Student: How can a small protein grip a site that mixes arginines and a glutamate with an exposed isoleucine and loop backbone?

Tutor: It has to pair charges, satisfy polar groups and cover nonpolar surface at once. This site belongs to a bacterial GIY-YIG domain-containing protein. The structures are computed, and every verdict on binding is a prediction from a modeled interface, not a measurement.

Student: Here is the target: MAMSSEGKTSYFYVLHCRDGTLYAGYTTNLERRLKEHNTGIGAKYTRLKKRRPLRMIYAEAHPSRSAATKAEAAFKKRTRSQKNTFLIEQGIKIPFEKQKTCIIREEPIKDDQHAEKL

And the starting minibinder: QDEAFFEALGTQPDSPEEEREFRATFREIRRILREGKARGLSPKETAALLAKEGGFYIPPAIVAALLAIVDAEQ

This is the structural model for those sequences.
């Protein structure tokens, strides 16, 4: 019996750090990645005691690594104010410390939408 | 060599960039593990050292496994 290959969902994700900073990354397993960050082995940036505990507040499911890493890169280029606006548009509550669950989207509401145009 | 660390920590990289970062992190963990060994620290005391110096929160049972891996590399 041949095992068919099953593609894993590619996620761009956002952590809210205890010190109020944001971290963006890519993973195929949200739960594993969050655990890695909170144990200090996930990334140097999230290892600092002042940043832990981390909570994953937002993720985007994408059909490919390329799509997810493109979304990650676009998020990283935003200023903090623009990152906040984007996250609020996705339904993240403010202050971000009060967002207790991870909002996961397959089709994000695009920031800088032409909604102001006719 | 680093494969044993991945197994003991129950993790794996999702990209070449993560792999490089994990391998750099493992070098930092090894340095602290060797410091604990040189000071005669128990796995529990070494876990505390890892938290204090490196920000790594690794249970003592896993620290004991990592110490054994580092010993085998020496």
């Amino acid at each position: 019996m041949a095992m068919s290959s099953e593609g894993k969902t590619s996620y761009f994700y956002v952590l809210h750090c205890r010190d109020g900073t944001l971290y963006a990354g890519y993973t195929t397993n949200l739960e594993r990645r969050l655990k890695e960050h909170n144990t200090g082995i996930g990334a140097k940036y999230t290892r600092l005691k002042k940043r832990r505990p981390l909570r994953m507040i937002y993720a985007e499911a994408h059909p490919s690594r390329s799509a997810a890493t493109k979304a990650e890169a676009a998020f990283k280029k935003r200023t903090r104010s623009q990152k906040n606006t984007f996250l609020i548009e996705q339904g993240i509550k403010i202050p971000f410390e009060k967002q207790k669950t991870c909002i996961i989207r397959e089709e994000p509401i695009k920031d800088d939408q032409h909604a102001e145009k006719l | 060599q680093d494969e044993a660390f991945f197994e003991a920590l129950g993790t794996q990289p999702d990209s070449p960039e993560e792999e490089r970062e994990f391998r750099a992190t493992f070098r930092e963990i090894r340095r602290i593990l060797r410091e604990g060994k040189a000071r005669g620290l128990s796995p529990k005391e070494t876990a505390a050292l890892l938290a204090k110096e490196g920000g790594f929160y690794i249970p003592p049972a896993i620290v004991a496994a990592l110490l054994a891996i580092v010993d085998a590399e020496q």

Mutations are always in the binder. What does F22->I/E28->W/Y57->H do?

Tutor: Predicted affinity is much lower, and no reliable binding mode emerges. Originally, F22 rests on target E36 and I41, E28 forms a salt bridge with target R47, and Y57 lies against target T39 and R52. Any of these substitutions could be responsible.

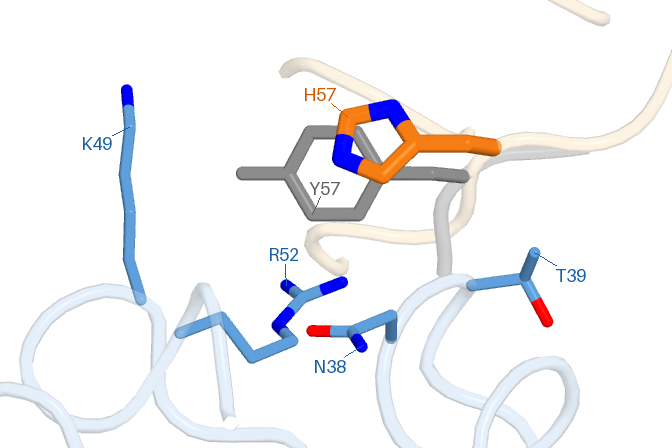
Y57->H near target T39 and R52, with the old side chain gray, the new one orange and target residues blue. Here and below, any dashes link polar atoms that lie close in one sampled model; some don't hold up in repeat predictions, and the text doesn't count them.

Student: What about E21->L/F22->L/F56->Q?

Tutor: The calculation strongly disfavors it and cannot place the binder confidently. In the starting design, E21 touches target A43, while F56 covers target G40 and R47. Glycine leaves backbone exposed for a flat ring to lie on, so losing F56 may matter, although F22 goes too.

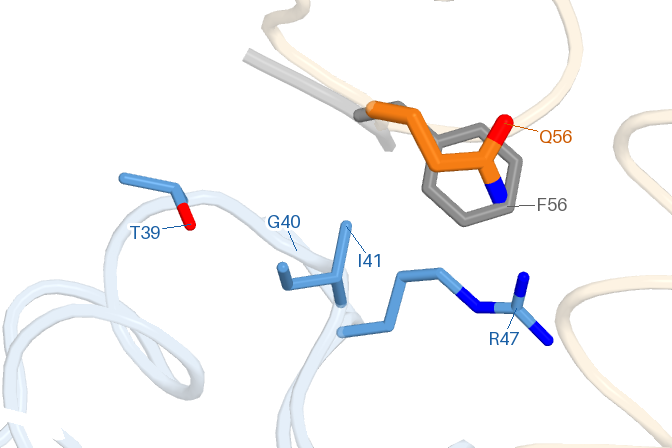
F56->Q beside target G40 and R47.

Student: And D14->N/F22->I/Y57->F?

Tutor: It is predicted to be highly deleterious, with no dependable pose. D14 hydrogen-bonds to target T27 and T28 and pairs with target R32. Asparagine keeps the shape but loses the charge, a possible cost that cannot be separated from the other mutations.

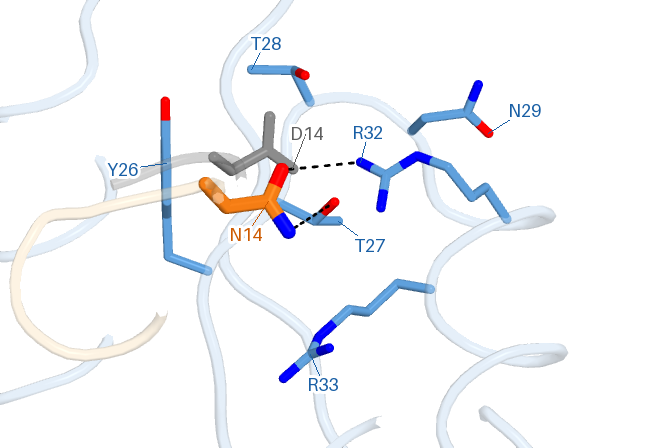
D14->N near target T27, T28 and R32.

Student: How does Q12->K/S15->D/F56->P fare?

Tutor: Predicted affinity falls sharply, and the placement is uncertain. Q12's backbone originally bonds to target R32, and S15 grazes target R65. Lysine may be repelled by R32, while proline removes an aromatic ring and constrains the binder's loop.

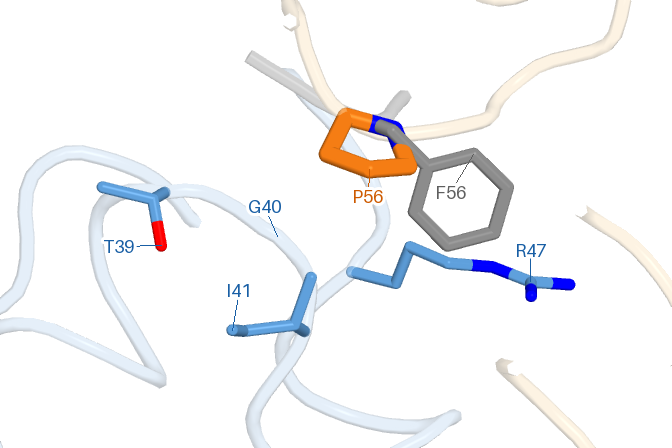
F56->P beside target G40 and R47.

Student: Suppose the variant is G55->Q/F56->D?

Tutor: That is heavily disfavored by the calculation, without a trustworthy complex to inspect. G55 bonds to target R52 through its backbone. Aspartate at 56 might seem a good partner for target R47, but it probably cannot replace the ring's broad surface.

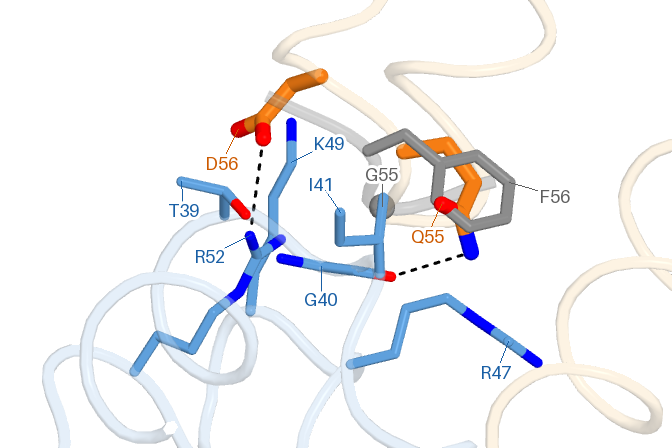
G55->Q/F56->D near target G40, R47 and R52.

Student: What happens with F22->T/Y57->R?

Tutor: Predicted affinity is lower. T22 only brushes target I41 and no longer lies against target E36. R57 keeps tyrosine's backbone hydrogen bond to target T39 but loses its packing on T39 and R52, suggesting that the backbone bond alone is insufficient.

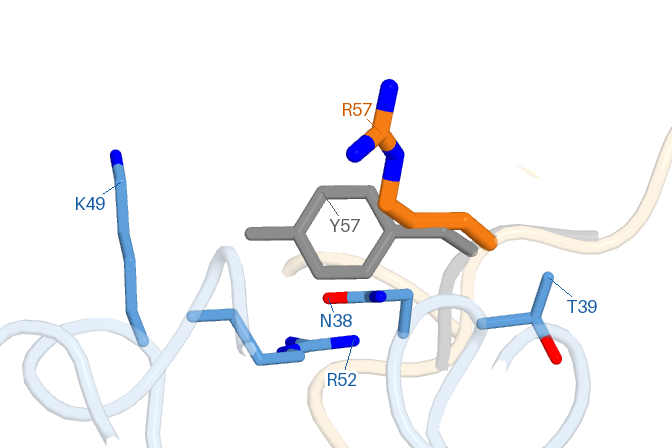
Y57->R near target T39 and R52.

Student: And E21->Q/F56->Y?

Tutor: The pair is predicted to be deleterious. Y56 keeps the ring's contacts and adds target I41, but Q21 leaves target A43, and binder T25 and E28 lose their bonds to target R47. Those losses may outweigh the gain.

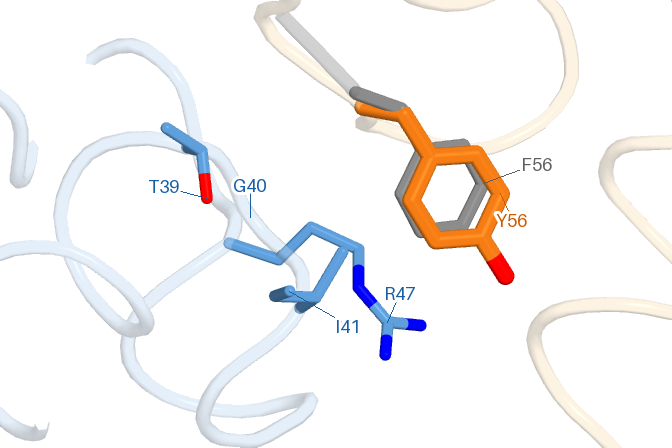
F56->Y among target G40, I41 and R47.

Student: Where does S15->D/F22->H/P60->K land?

Tutor: It is disfavored by the calculation. D15 turns a glancing contact with target R65 into a salt bridge, and position 60 stays off the interface. However, the more polar H22 only skims target E36 and I41, and binder E18 comes near the like-charged E36. Both are plausible costs.

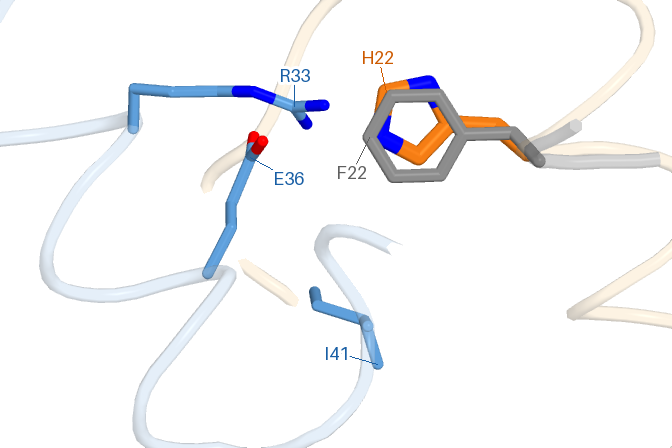
F22->H near target R33, E36 and I41.

Student: What about T11->V/D14->E/E53->L?

Tutor: Predicted affinity is much higher, making this the best design so far. V11 gives up threonine's hydrogen bond to target E36 and its contact with target I41, but still packs against E36. The longer E14 retains the bonds to target T27, T28 and R32, leaves target Y26, and adds a backbone bond to target R65. Binder Q12's backbone now bonds to E36, and binder I58 meets I41. L53 has no steady contact. The loop may sit better, but no single mutation can be credited.

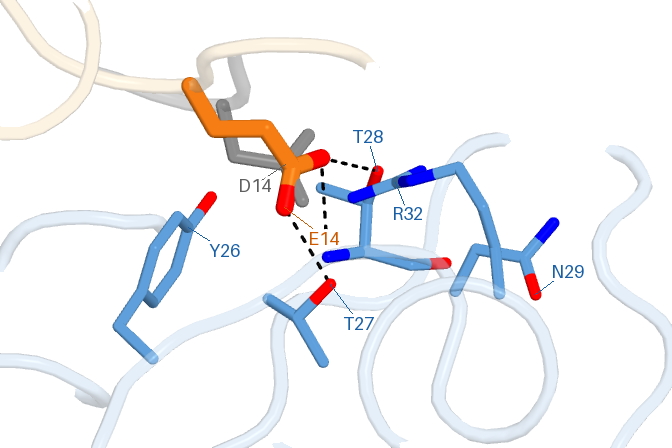
D14->E near target T27, T28 and R32.

Student: Building on that, what does E18->Q/G55->N do?

Tutor: It is predicted to be beneficial and becomes the best design so far. Q18 exchanges a salt bridge with target R33 for a hydrogen bond to the backbone of target Y26. N55 keeps the backbone bond to target R52 and adds a side chain against target R47. Binder Q12 gains a hydrogen bond to target R32, and binder E14 shifts its packing from target T28 to Y26. Well-placed neutral amides may be worth more here than an exposed charge pair.

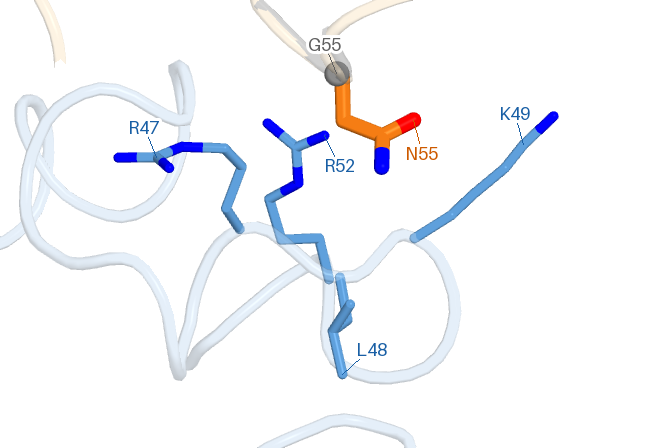
G55->N near target R47 and R52.

Student: How about Q12->Y/F56->W/I58->M?

Tutor: The calculation disfavors it by a wide margin. Y12 loses glutamine's hydrogen bond to target R32, and M58 hardly reaches target I41, which isoleucine covered. W56 adds I41 and a bond to target G40's backbone, but binder E21 slips off target A43, and binder T25 off target I41 and R47. The larger ring may displace that helix.

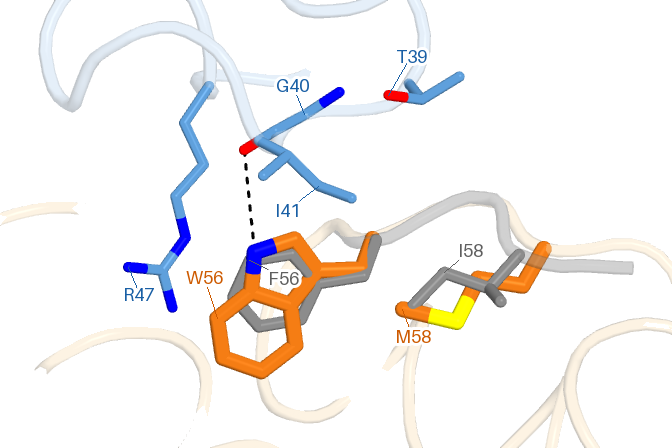
F56->W/I58->M around target G40, I41 and R47.

Student: And E14->R/E21->D/I58->R?

Tutor: Predicted affinity drops steeply, and no convincing pose remains. R14 puts a positive charge where glutamate paired with target R32. D21 may be too short to bond to target K44's backbone as E21 does, and R58 replaces a hydrophobic partner of target I41.

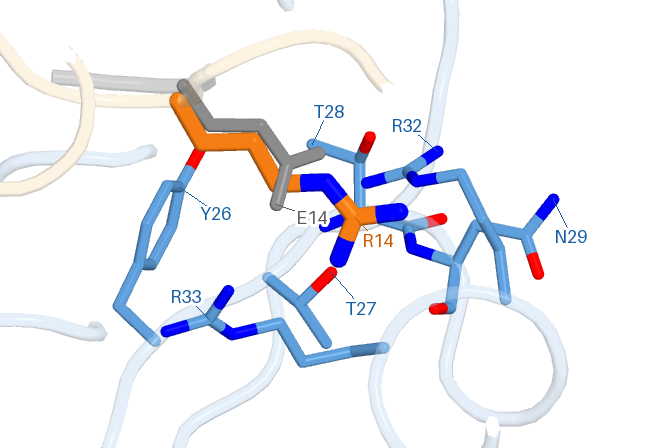
E14->R, overlaid on the earlier design's pose, near target T27, T28 and R32.

Student: What is the verdict on T25->A/A51->E/A61->S?

Tutor: It is favored by the calculation and is now the best design so far. A25 gives up threonine's hydrogen bond to target R47 and only grazes target I41, while binder F56 gains contact with I41, and binder F22 with target E36. Positions 51 and 61 make no steady contact before or after. Alanine suits helices and may let the rings settle, but the contacts do not fully explain the gain.

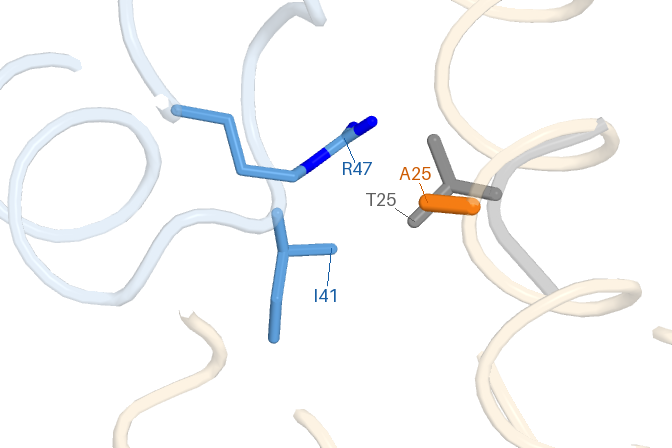
T25->A near target I41 and R47.

Student: From there, what about F22->H/F56->D?

Tutor: This is predicted to be severely deleterious, and the binder has no clear placement. Both phenylalanines cover target I41 in the best design so far, so polar replacements probably dismantle a shared hydrophobic patch.

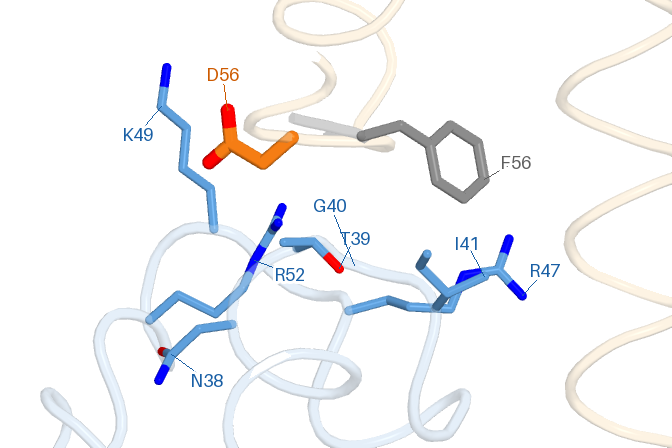
F56->D near target G40, I41 and R47.

Student: And F26->Y/N55->F/Y57->R?

Tutor: Predicted affinity is far lower. Binder position 26 loses its faint contact with target I41. F55 gives up the backbone bond to target R52 and occupies target G40 and R47, apparently displacing binder F56, which loses its packing. R57 barely reaches target T39 and lacks tyrosine's bonds to T39 and R52, perhaps because R52 repels it.

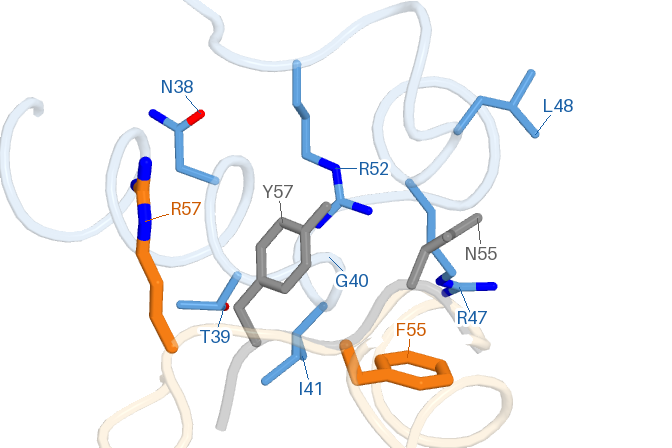
N55->F/Y57->R near target T39, G40, R47 and R52.

Student: How does E14->W/F56->Y/Y57->Q do?

Tutor: It is strongly disfavored by the calculation, with no credible binding mode. Tryptophan cannot reproduce E14's salt bridge to target R32, and glutamine lacks the ring Y57 lays against target T39 and R52. The effect of Y56 cannot be singled out.

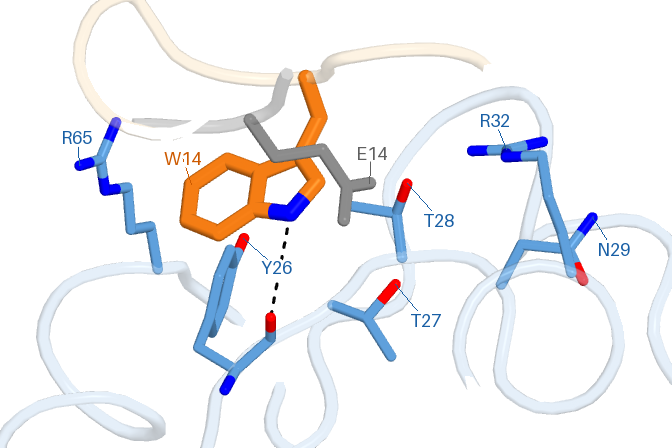
E14->W near target T27, T28 and R32.

Student: What about F22->R/F26->I?

Tutor: Predicted affinity is substantially lower. R22 gains a salt bridge with target E36 and a bond to target I41's backbone, but loses the ring's packing and approaches positively charged target R33. I26 loses the light touch on I41, binder I58 leaves it too, and binder E21 releases target K44. Binder V11 gains I41, but the new contacts seem a poor trade.

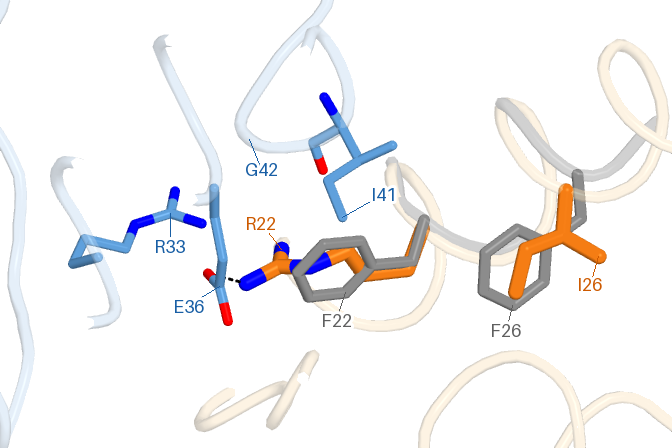
F22->R/F26->I near target R33, E36 and I41.

Student: Which design comes out best overall?

Tutor: The one carrying T11->V/D14->E/E53->L, E18->Q/G55->N and T25->A/A51->E/A61->S. Its modeled interface is confident, and its predicted affinity is much higher than at the start.

Its sequence is: QDEAFFEALGVQPESPEQEREFRAAFREIRRILREGKARGLSPKETAALLEKLGNFYIPPSIVAALLAIVDAEQ

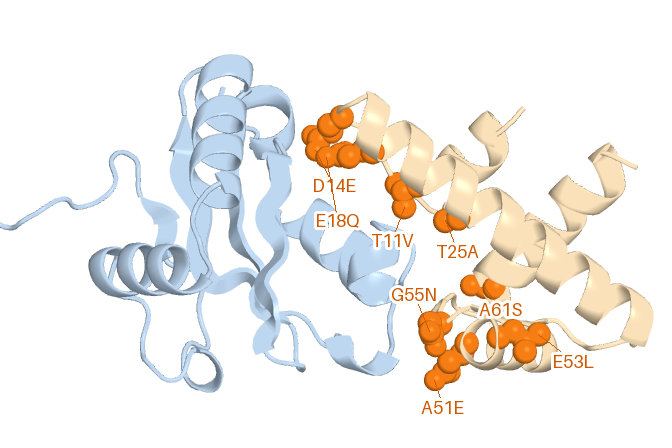
The final complex, with the target pale blue, the binder pale orange and side chains that differ from the start as orange spheres.

Student: So what does this target want from a binder?

Tutor: The predictions favor hydrophobic cover for target I41, supplied by binder L9, F22, F56 and I58, with F56 also spanning target G40 and R47. Binder Y57 adds a ring and hydrogen bonds at target T39 and R52. On the polar side, they favor an acid at binder 14, facing target T27, T28 and R32, amides at binder 12, 18 and 55, and E21 reaching target K44's backbone. V11 against target E36 and a small residue at binder 25 also fit.

Since mutations come in groups, these preferences are inferences. The predictions argue against replacing the rings at binder 22, 56 and 57, crowding positions 55 and 56 with bulkier groups, placing positive charges beside the target's arginines, or sacrificing packing for an extra salt bridge.